A proline sits near the start of a short helix in the phosphomevalonate dehydratase small subunit-like domain-containing protein of Burkholderiales. Its rigid ring lies among valines, an asparagine and a glutamine, with a glycine-containing loop nearby, and this surface was the target of an 89-residue minibinder. All structures and changes in binding described here were computed, and none was measured experimentally.

Target sequence: MNRDLPVLRALRSLPDKVVGEALVSNDAISMRYDVDASTGKVVRPSHDLYGQSISGKVLIFKNTKGGVATGWALLNLKSRGTAPIALVCDTTNPVFVQGAALAGLPIMDGFRESPRSAVRTGDVVELDGISGELKVLRRGAGGQ

Starting binder sequence: SEKRRRRRELFGDEDEDEDLTEEEEDERYVRIIMEQAEIAFIAFKEQGKISKATLEFFLDFVVDWVKEYFDEEIYERVKKFVDELKKEI

Folding the sequences together gives this model.
């Protein structure tokens, strides 16, 4: 059972521990333009999370976009209570990482195997920033 | 040039001024990155908003990222800047 559930290791991780429900996207995300800050919902119709809220999720996605404003957009989401509780990226950039750090949101990147392929939306996952591990603790019912 | 294309994909900034020379574009990114590092340092040192561990993580990320996407001269300049900030931690 537990040995069949994925455990992944990030190259870079903030030293926090978080448990939460995964929301997985295979797209890039602009925190400023793709997300409605008041609801946390993805509002770009072409995005694979369209209509779903990132609020309170362990958000697993490809990469950030939206330039310099993306860090500030993340802080705005945090101040409104609609931010994810953690961020897991294939790749990211210094502007977004700075925003996550200032918002107090754990962020991981640099996995050898993409977490987008190993984790499914609805899975309960643990991020352990000290070990750098992302673990699936339990599969979600909707991930069937 | 391939590094620049990959950088642009990661930033995803459609507002970027396409009239900039490659050197001007590099300097714009470096200025933004150094400003972000200074903001994080102030948040740690003067404002107490982030921990020492968080600041060190971010500064290490900056150095690694710049090494991947910029030439050696810029990398050494950014690394020297980050090293000076670290002396004040």
């Amino acid at each position: 059972m537990n040995r069949d559930l994925p455990v992944l290791r990030a190259l870079r991780s903030l030293p926090d521990k978080v448990v939460g429900e995964a929301l997985v996207s295979n797209d890039a995300i602009s925190m400023r333009y793709d997300v409605d800050a008041s609801t946390g919902k993805v509002v770009r119709p072409s995005h694979d999370l369209y209509g779903q809220s990132i609020s309170g999720k362990v958000l697993i996605f490809k990469n950030t976009k939206g330039g310099v404003a993306t860090g500030w957009a993340l802080l705005n989401l945090k101040s409104r209570g609609t931010a994810p509780i953690a961020l897991v990226c294939d790749t990211t950039n210094p502007v977004f990482v700075q925003g996550a750090a200032l918002a107090g949101l754990p962020i991981m990147d640099g996995f050898r195997e993409s977490p987008r392929s190993a984790v499914r939306t609805g899975d309960v996952v643990e991020l352990d920033g000290i070990s750098g591990e992302l673990k699936v603790l339990r599969r979600g019912a909707g991930g069937q | 040039s391939e590094k620049r294309r990959r950088r642009r994909e990661l930033f995803g900034d459609e507002d970027e001024d396409e009239d900039l020379t490659e050197e001007e574009e590099d300097e714009r990114y470096v200025r933004i990155i150094m400003e972000q590092a200074e903001i994080a340092f102030i948040a740690f040192k003067e404002q107490g908003k982030i921990s020492k561990a968080t600041l060190e993580f971010f500064l290490d990320f900056v150095v690694d990222w710049v090494k991947e996407y910029f030439d050696e001269e810029i990398y050494e300049r950014v690394k020297k800047f980050v090293d000076e900030l670290k002396k004040e931690i």

The proline, target P94, was surrounded by I33 from the binder's second helix and by F58, F61 and W65 from its third. Binder F57 and T54 reached toward target L14, while binder I50, in a loop, rested on target L102. From the second helix, Q36 met target Q98 and I32 met target V68. In the first helix, L10 and F11 lay against target N93. This design served as the first lead, and each candidate added one mutation to the current lead.

The first candidate, W65N, underperformed badly in silico. The tryptophan in the third helix had covered target N93 and P94 while donating a hydrogen bond to the backbone of T92. With asparagine there, the binder could not be placed reliably on the target. Asparagine can also donate a hydrogen bond, but it probably lacked both the reach and the broad nonpolar face of the indole.

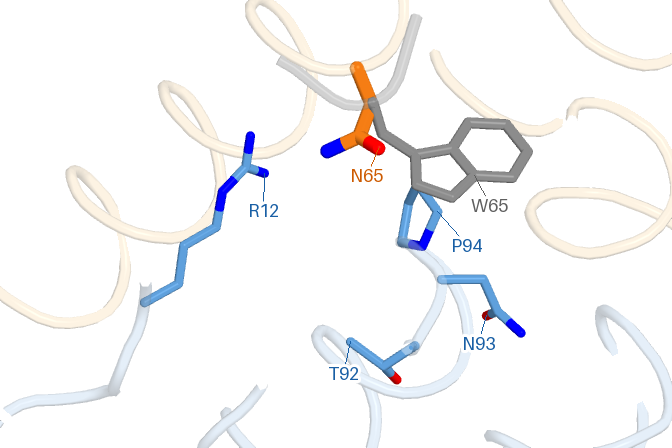
The W65N site, with the old side chain in gray, the new one in orange, and target R12, T92, N93 and P94 in blue. These views use one predicted model apiece and draw its polar contacts as dashes; a bond that most other predictions lack is treated as absent in the text.

G12T, in the loop after the first helix, left predicted affinity essentially unchanged. Glycine had only grazed target G66, and threonine did little more with G66 and G67. Nearby, binder E14 formed a salt bridge with target R44, and binder D15 a hydrogen bond with target Y33. Exposed polar pairs must compete with water, which may be why these brought no clear benefit. Glycine was retained.

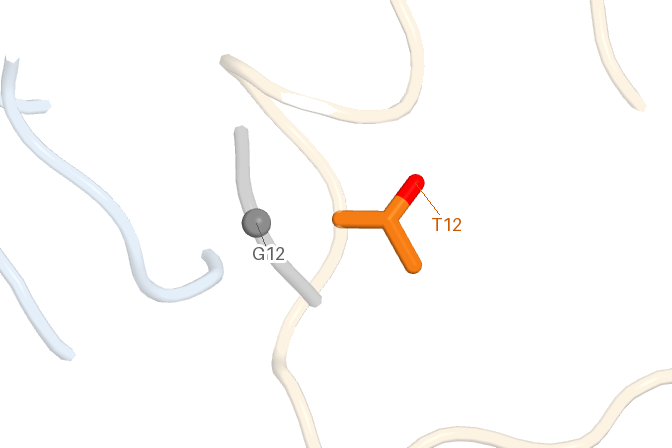
G12T, with the old binder laid onto the new pose and no target residue near enough to be drawn.

With F11N, in the first helix, the modelled interaction got weaker. The phenylalanine ring had lain against target N93 and V95, and its main chain had been hydrogen-bonded to that of target G66 and G67. Asparagine made only glancing contact with that loop and N93, and the neighbouring binder L10 lost its backbone hydrogen bond to N93. A short polar side chain seemed unable to keep this helix well seated.

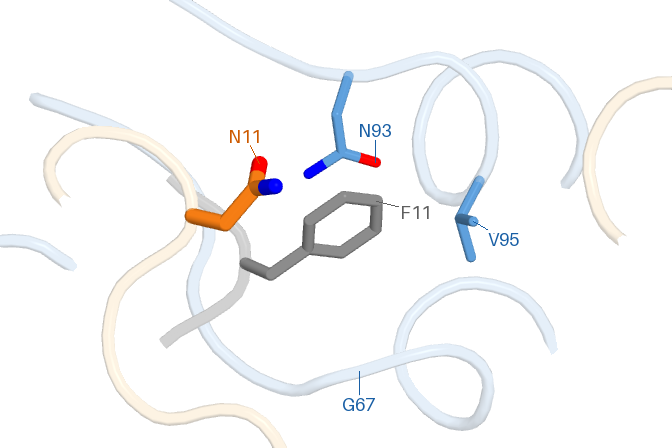
F11N beside target G67, N93 and V95.

Predicted affinity also decreased with Q36Y, in the second helix. Glutamine had rested against target Q98 and hydrogen-bonded to it through both side chain and backbone. Tyrosine kept the packing and the backbone bond, added contact with target V95, and exchanged the side-chain bond for one to the backbone of target V68. The new contacts did not pay off, perhaps because the ring was too bulky for a helix lying this close to the target.

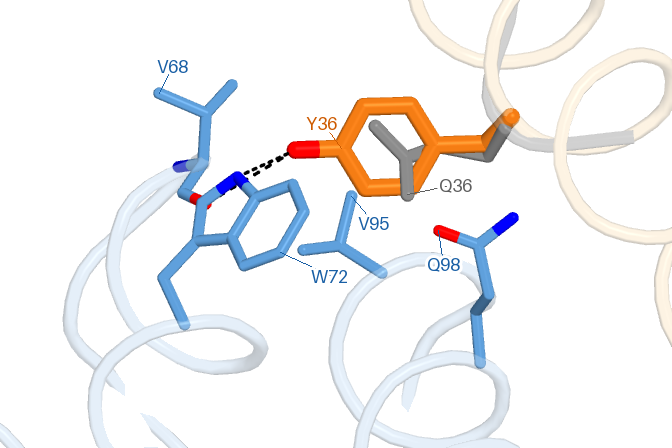
Q36Y with target V68, W72, V95 and Q98.

F61I, in the third helix, caused a large decrease in predicted affinity. Phenylalanine had spanned the middle of the site, touching target R12, T92, N93, P94 and V97, whereas the isoleucine candidate yielded no trustworthy binding arrangement. Both residues are strongly hydrophobic, so the result suggested that the length and flat shape of the ring mattered as well.

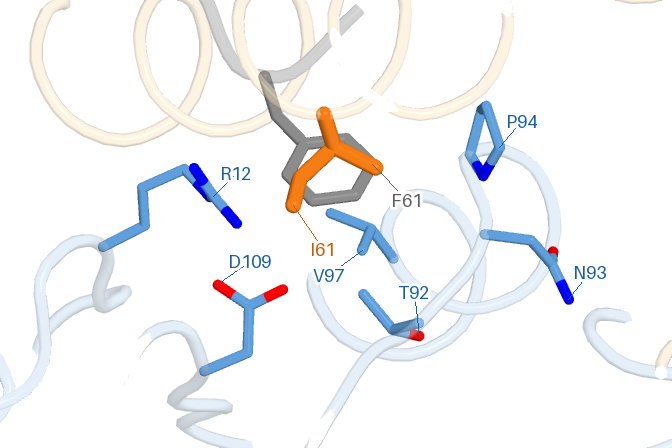
F61I among target R12, T92, N93, P94, V97 and D109.

The I32Y candidate, altered in the second helix, underperformed the current lead in silico. Isoleucine had made a simple aliphatic contact with target V68, and tyrosine preserved it while also reaching V95. The contacts alone did not explain the decline, although a larger ring with a polar hydroxyl may have been a poorer match for these valines.

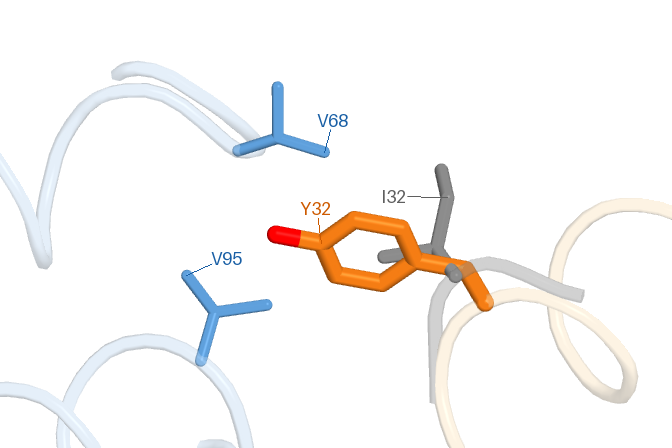
I32Y next to target V68 and V95.

I50Y, in the loop between the second and third helices, weakened the modelled interaction. Isoleucine had leaned on target L102, and tyrosine extended across A101 as well. At the same time, binder T54 lost its own contact with A101, and binder Q36 lost a hydrogen bond to target Q98. The larger residue appeared to gain its extra surface at the expense of other parts of the interface.

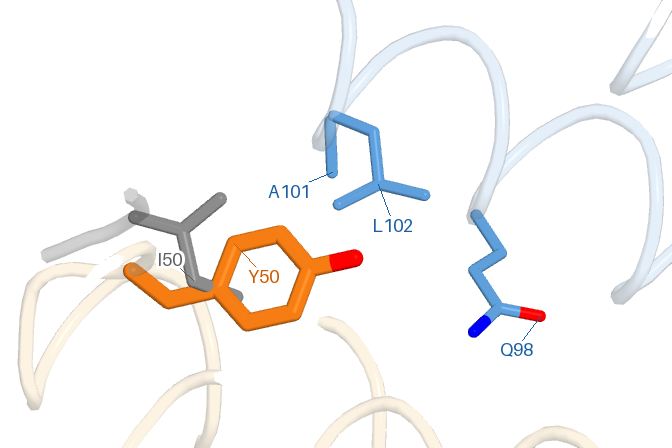
I50Y with target Q98, A101 and L102.

D13E, in the loop following the first helix, made no appreciable difference to predicted affinity. The additional methylene preserved the negative charge and turned a marginal approach to target G67 into a real contact. A glycine offers little surface to bury, so the gain was plausibly too small to matter, and the mutation was not adopted.

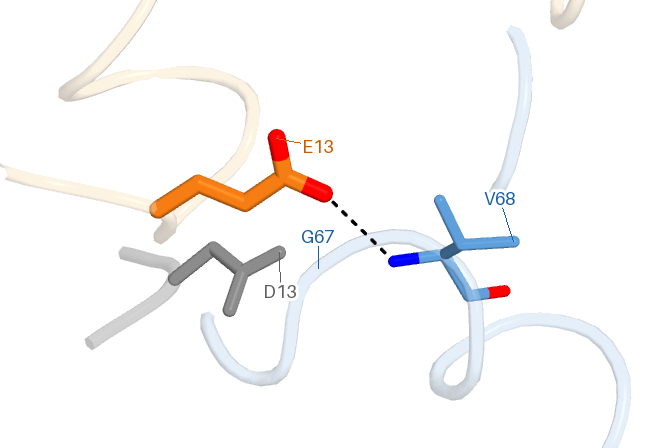
D13E near target G67 and V68.

Predicted affinity decreased when T54I was introduced into the third helix. Threonine and isoleucine both touched target L14 and A101, so the contacts offered no direct explanation. Replacing a hydroxyl with more hydrocarbon might look attractive beside nonpolar partners, but the bulkier branched side chain may have fitted less comfortably. The starting design remained the current lead.

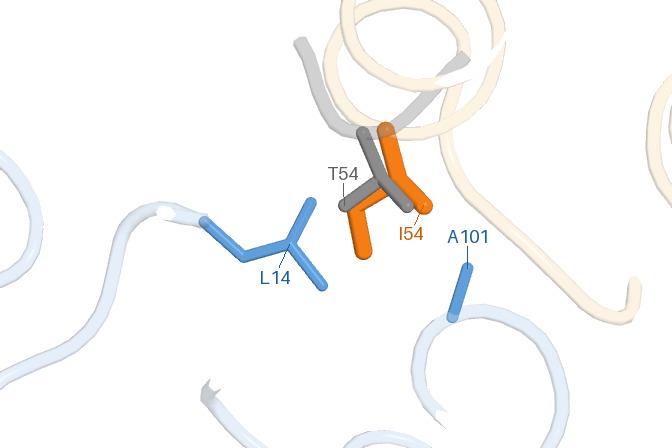
T54I beside target L14 and A101.

With F61H, the modelled interaction became much weaker. Histidine touched the same target residues as phenylalanine and even added a hydrogen bond to T92. The first helix also rearranged its contacts: binder L10 moved its backbone hydrogen bond from target N93 to N63, and binder F11 left target V95 for T91 and T92. A likely cause of the loss was the cost of removing a polar imidazole from water to place it against P94 and V97, and the rearrangement may have contributed.

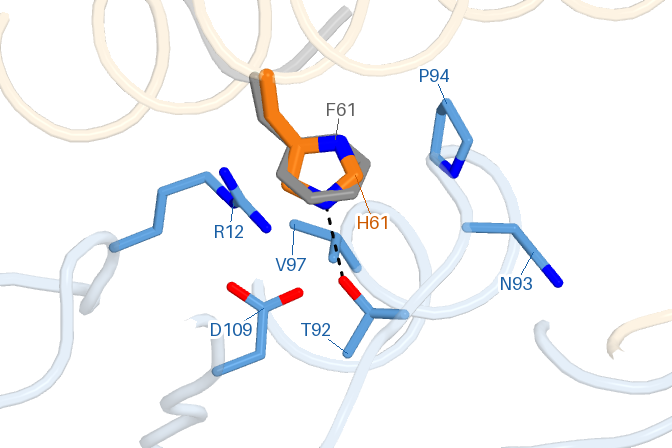
F61H surrounded by target R12, T92, N93, P94, V97 and D109.

F11M, in the first helix, outperformed the starting design in silico and became the current lead. Methionine stayed against target N93, although this model lacked the earlier contact with V95 and the main-chain hydrogen bonds to G66 and G67. The improvement was therefore not evident from the contacts. Taken together with F11N, it suggested that the position favored a sizeable nonpolar side chain, and that a flexible thioether settled more easily than a rigid ring.

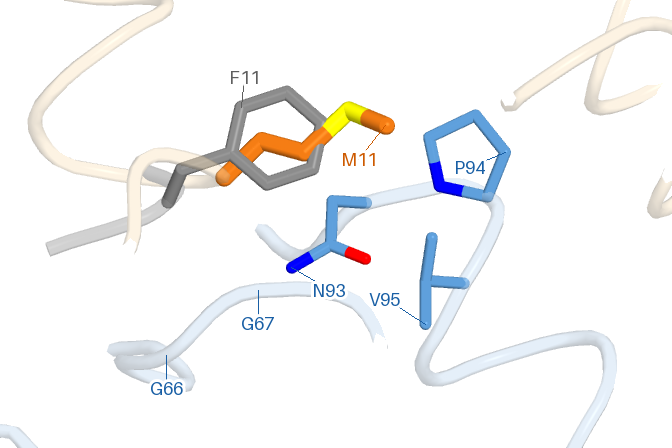
F11M with target G66, G67, N93, P94 and V95.

Added to this new lead, T54K left the modelled interaction about as strong as before. Lysine kept the contact with target L14 and formed a salt bridge with target D16. It gave up target A101, which binder I50 now touched, while binder D13 lost contact with target G67. The new charge pair may simply have balanced the lost packing and the cost of ordering a long side chain. Threonine stayed in place.

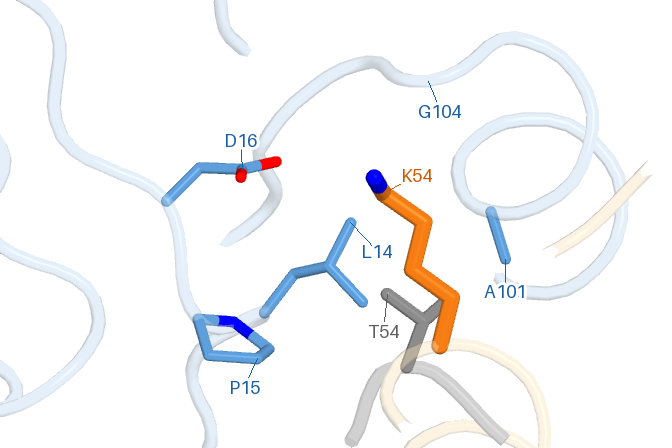
T54K near target L14, P15, D16, A101 and G104.

I32Q lowered predicted affinity relative to the current lead. Where isoleucine had sat firmly on target V68, glutamine only brushed V68 and V95. Binder M11 and Q36 picked up contact with V95, and binder D13 lost its contact with target G67. Valine side chains offer an amide no hydrogen-bonding partner, and this result, like that of I32Y, pointed to a preference for a compact aliphatic residue.

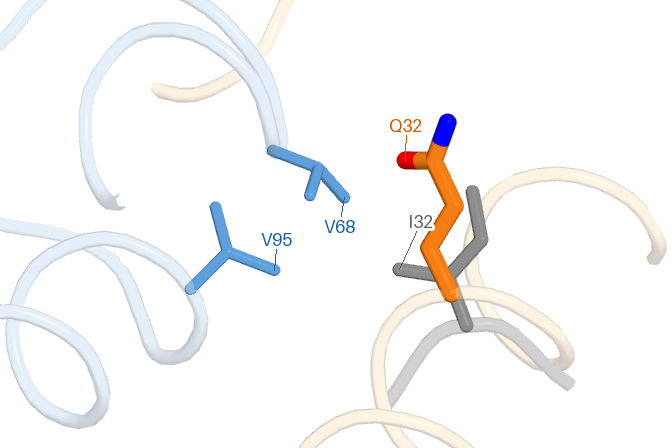
I32Q alongside target V68 and V95.

The F61V candidate underperformed in silico. Valine reached only target V97, abandoning R12, T92, N93 and P94, and a new contact between binder M11 and target V95 did not make up the difference. The decline was less severe than with isoleucine or histidine, but it arose in a lead carrying F11M, so the substitutions could not be compared directly. All were consistent with a need for a large nonpolar ring.

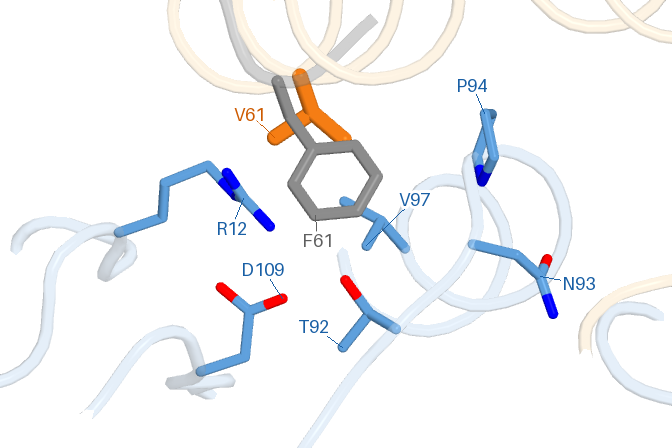
F61V facing target R12, T92, N93, P94, V97 and D109.

Predicted affinity increased with Q36A, which joined F11M in the current lead. In the preceding lead, glutamine had lain against target Q98 and hydrogen-bonded to it through its side chain. Alanine still touched Q98, with a backbone hydrogen bond in place of the side-chain one. It also favors helices and has no flexible side chain to immobilize on binding. Given the decline with tyrosine, a small residue here probably let the second helix settle against the target at lower cost.

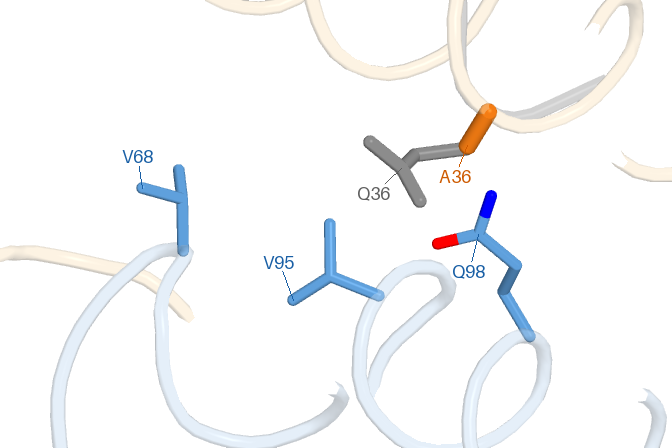
Q36A with target V68, V95 and Q98.

E14P, in the binder's acidic loop, performed on a par with the new lead in silico. Neither glutamate nor proline maintained a contact with the target. Removing a charge and stiffening the backbone apparently mattered little at this peripheral position, and the mutation was not carried forward.

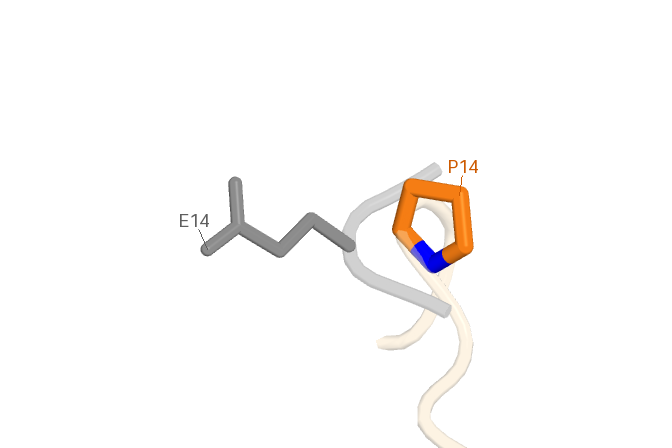
The E14P site, with no target residue close enough to be shown.

T54K, now tested alongside both F11M and Q36A, again left predicted affinity about level. As before, lysine retained target L14, paired with target D16 and ceded target A101 to binder I50. The same exchange in a second background supported the view that this salt bridge was tolerated without offering a net advantage, and the lead kept its threonine.

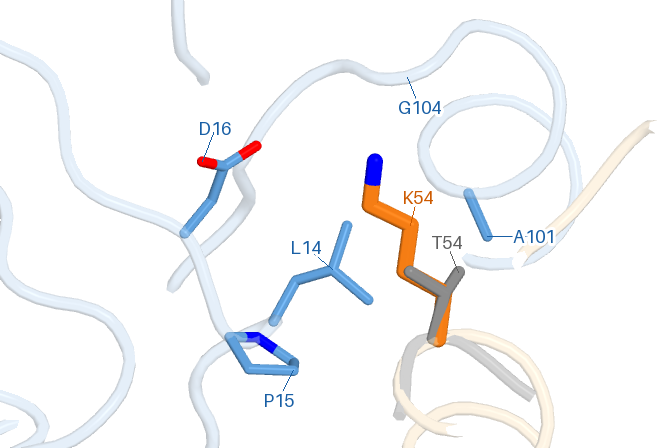
T54K in the F11M/Q36A background, with target L14, P15, D16, A101 and G104.

The modelled interaction held steady with F58L, in the third helix. Leucine preserved the contacts with target V97 and Q98 but no longer reached P94, and elsewhere binder R6 gained a hydrogen bond to target T91. This position seemed less dependent on a ring than position 61, possibly because binder I33, F61 and W65 still enclosed the proline. The current lead was unchanged.

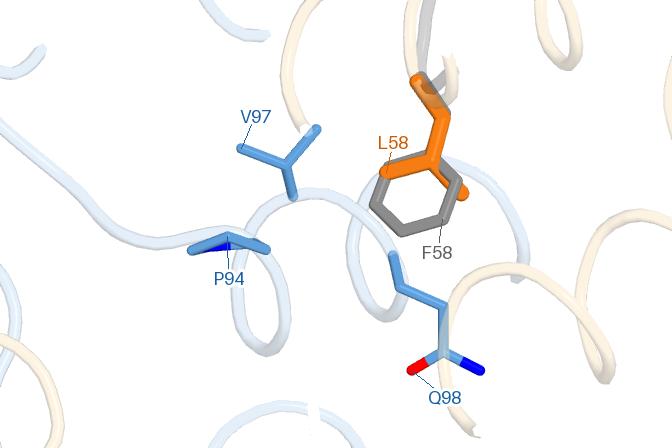
F58L against target P94, V97 and Q98.

I39T, in the second helix, had no clear effect on predicted affinity. Both side chains merely skimmed target Q98 and L102. With so little surface involved, the change from a hydrophobic residue to a smaller polar one presumably cost and gained little, and isoleucine was kept.

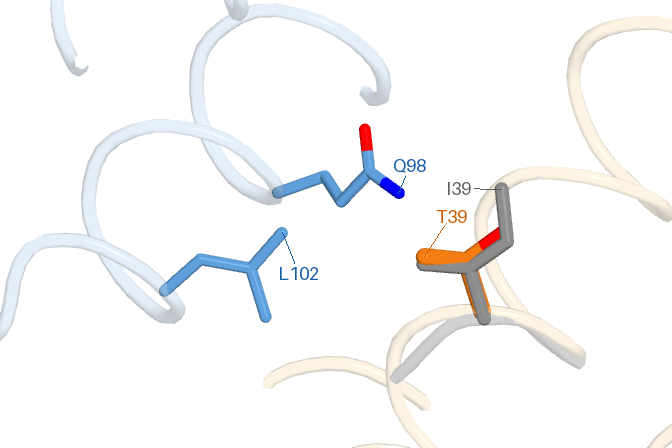
I39T near target Q98 and L102.

The best design overall was F11M/Q36A, whose predicted interaction was much stronger than that of the starting binder. Its interface was modelled with confidence. Binder M11 lay against target N93 and V95, and L10 touched target N63 and T91 while keeping its backbone hydrogen bond to N93. Binder A36 met target Q98, and the aromatic residues of the third helix retained their original partners.

Final binder sequence: SEKRRRRRELMGDEDEDEDLTEEEEDERYVRIIMEAAEIAFIAFKEQGKISKATLEFFLDFVVDWVKEYFDEEIYERVKKFVDELKKEI

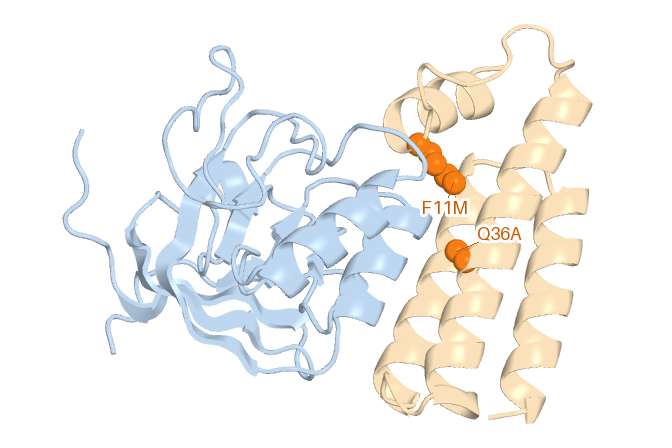
The final complex, with the target in pale blue, the binder in pale orange, and the side chains introduced by F11M/Q36A as orange spheres.

Above all, the predictions favored large aromatic side chains around target P94: phenylalanine at binder position 61, spanning the site from R12 to V97, and tryptophan at 65, combining broad packing with a hydrogen bond to the T92 backbone. Around this core they favored flexible, nonpolar methionine at 11, small alanine at 36 opposite target Q98, and aliphatic isoleucine at 32 and 50 against target V68 and L102. Binder L10, I33 and F57 also formed part of the interface, but their preferences were not tested. Position 58 accepted leucine, position 54 accepted threonine or lysine, and the mutations tried at 12, 13, 14 and 39 were neutral.

The predictions argued against smaller or more polar residues at 61 and 65, polar amides at 11 and 32, tyrosine at 32, 36 and 50, and isoleucine at 54. Extra contacts, hydrogen bonds and salt bridges did not by themselves raise predicted affinity. In these models, the target appeared to prefer a preserved aromatic core bordered by nonpolar side chains sized to the space available.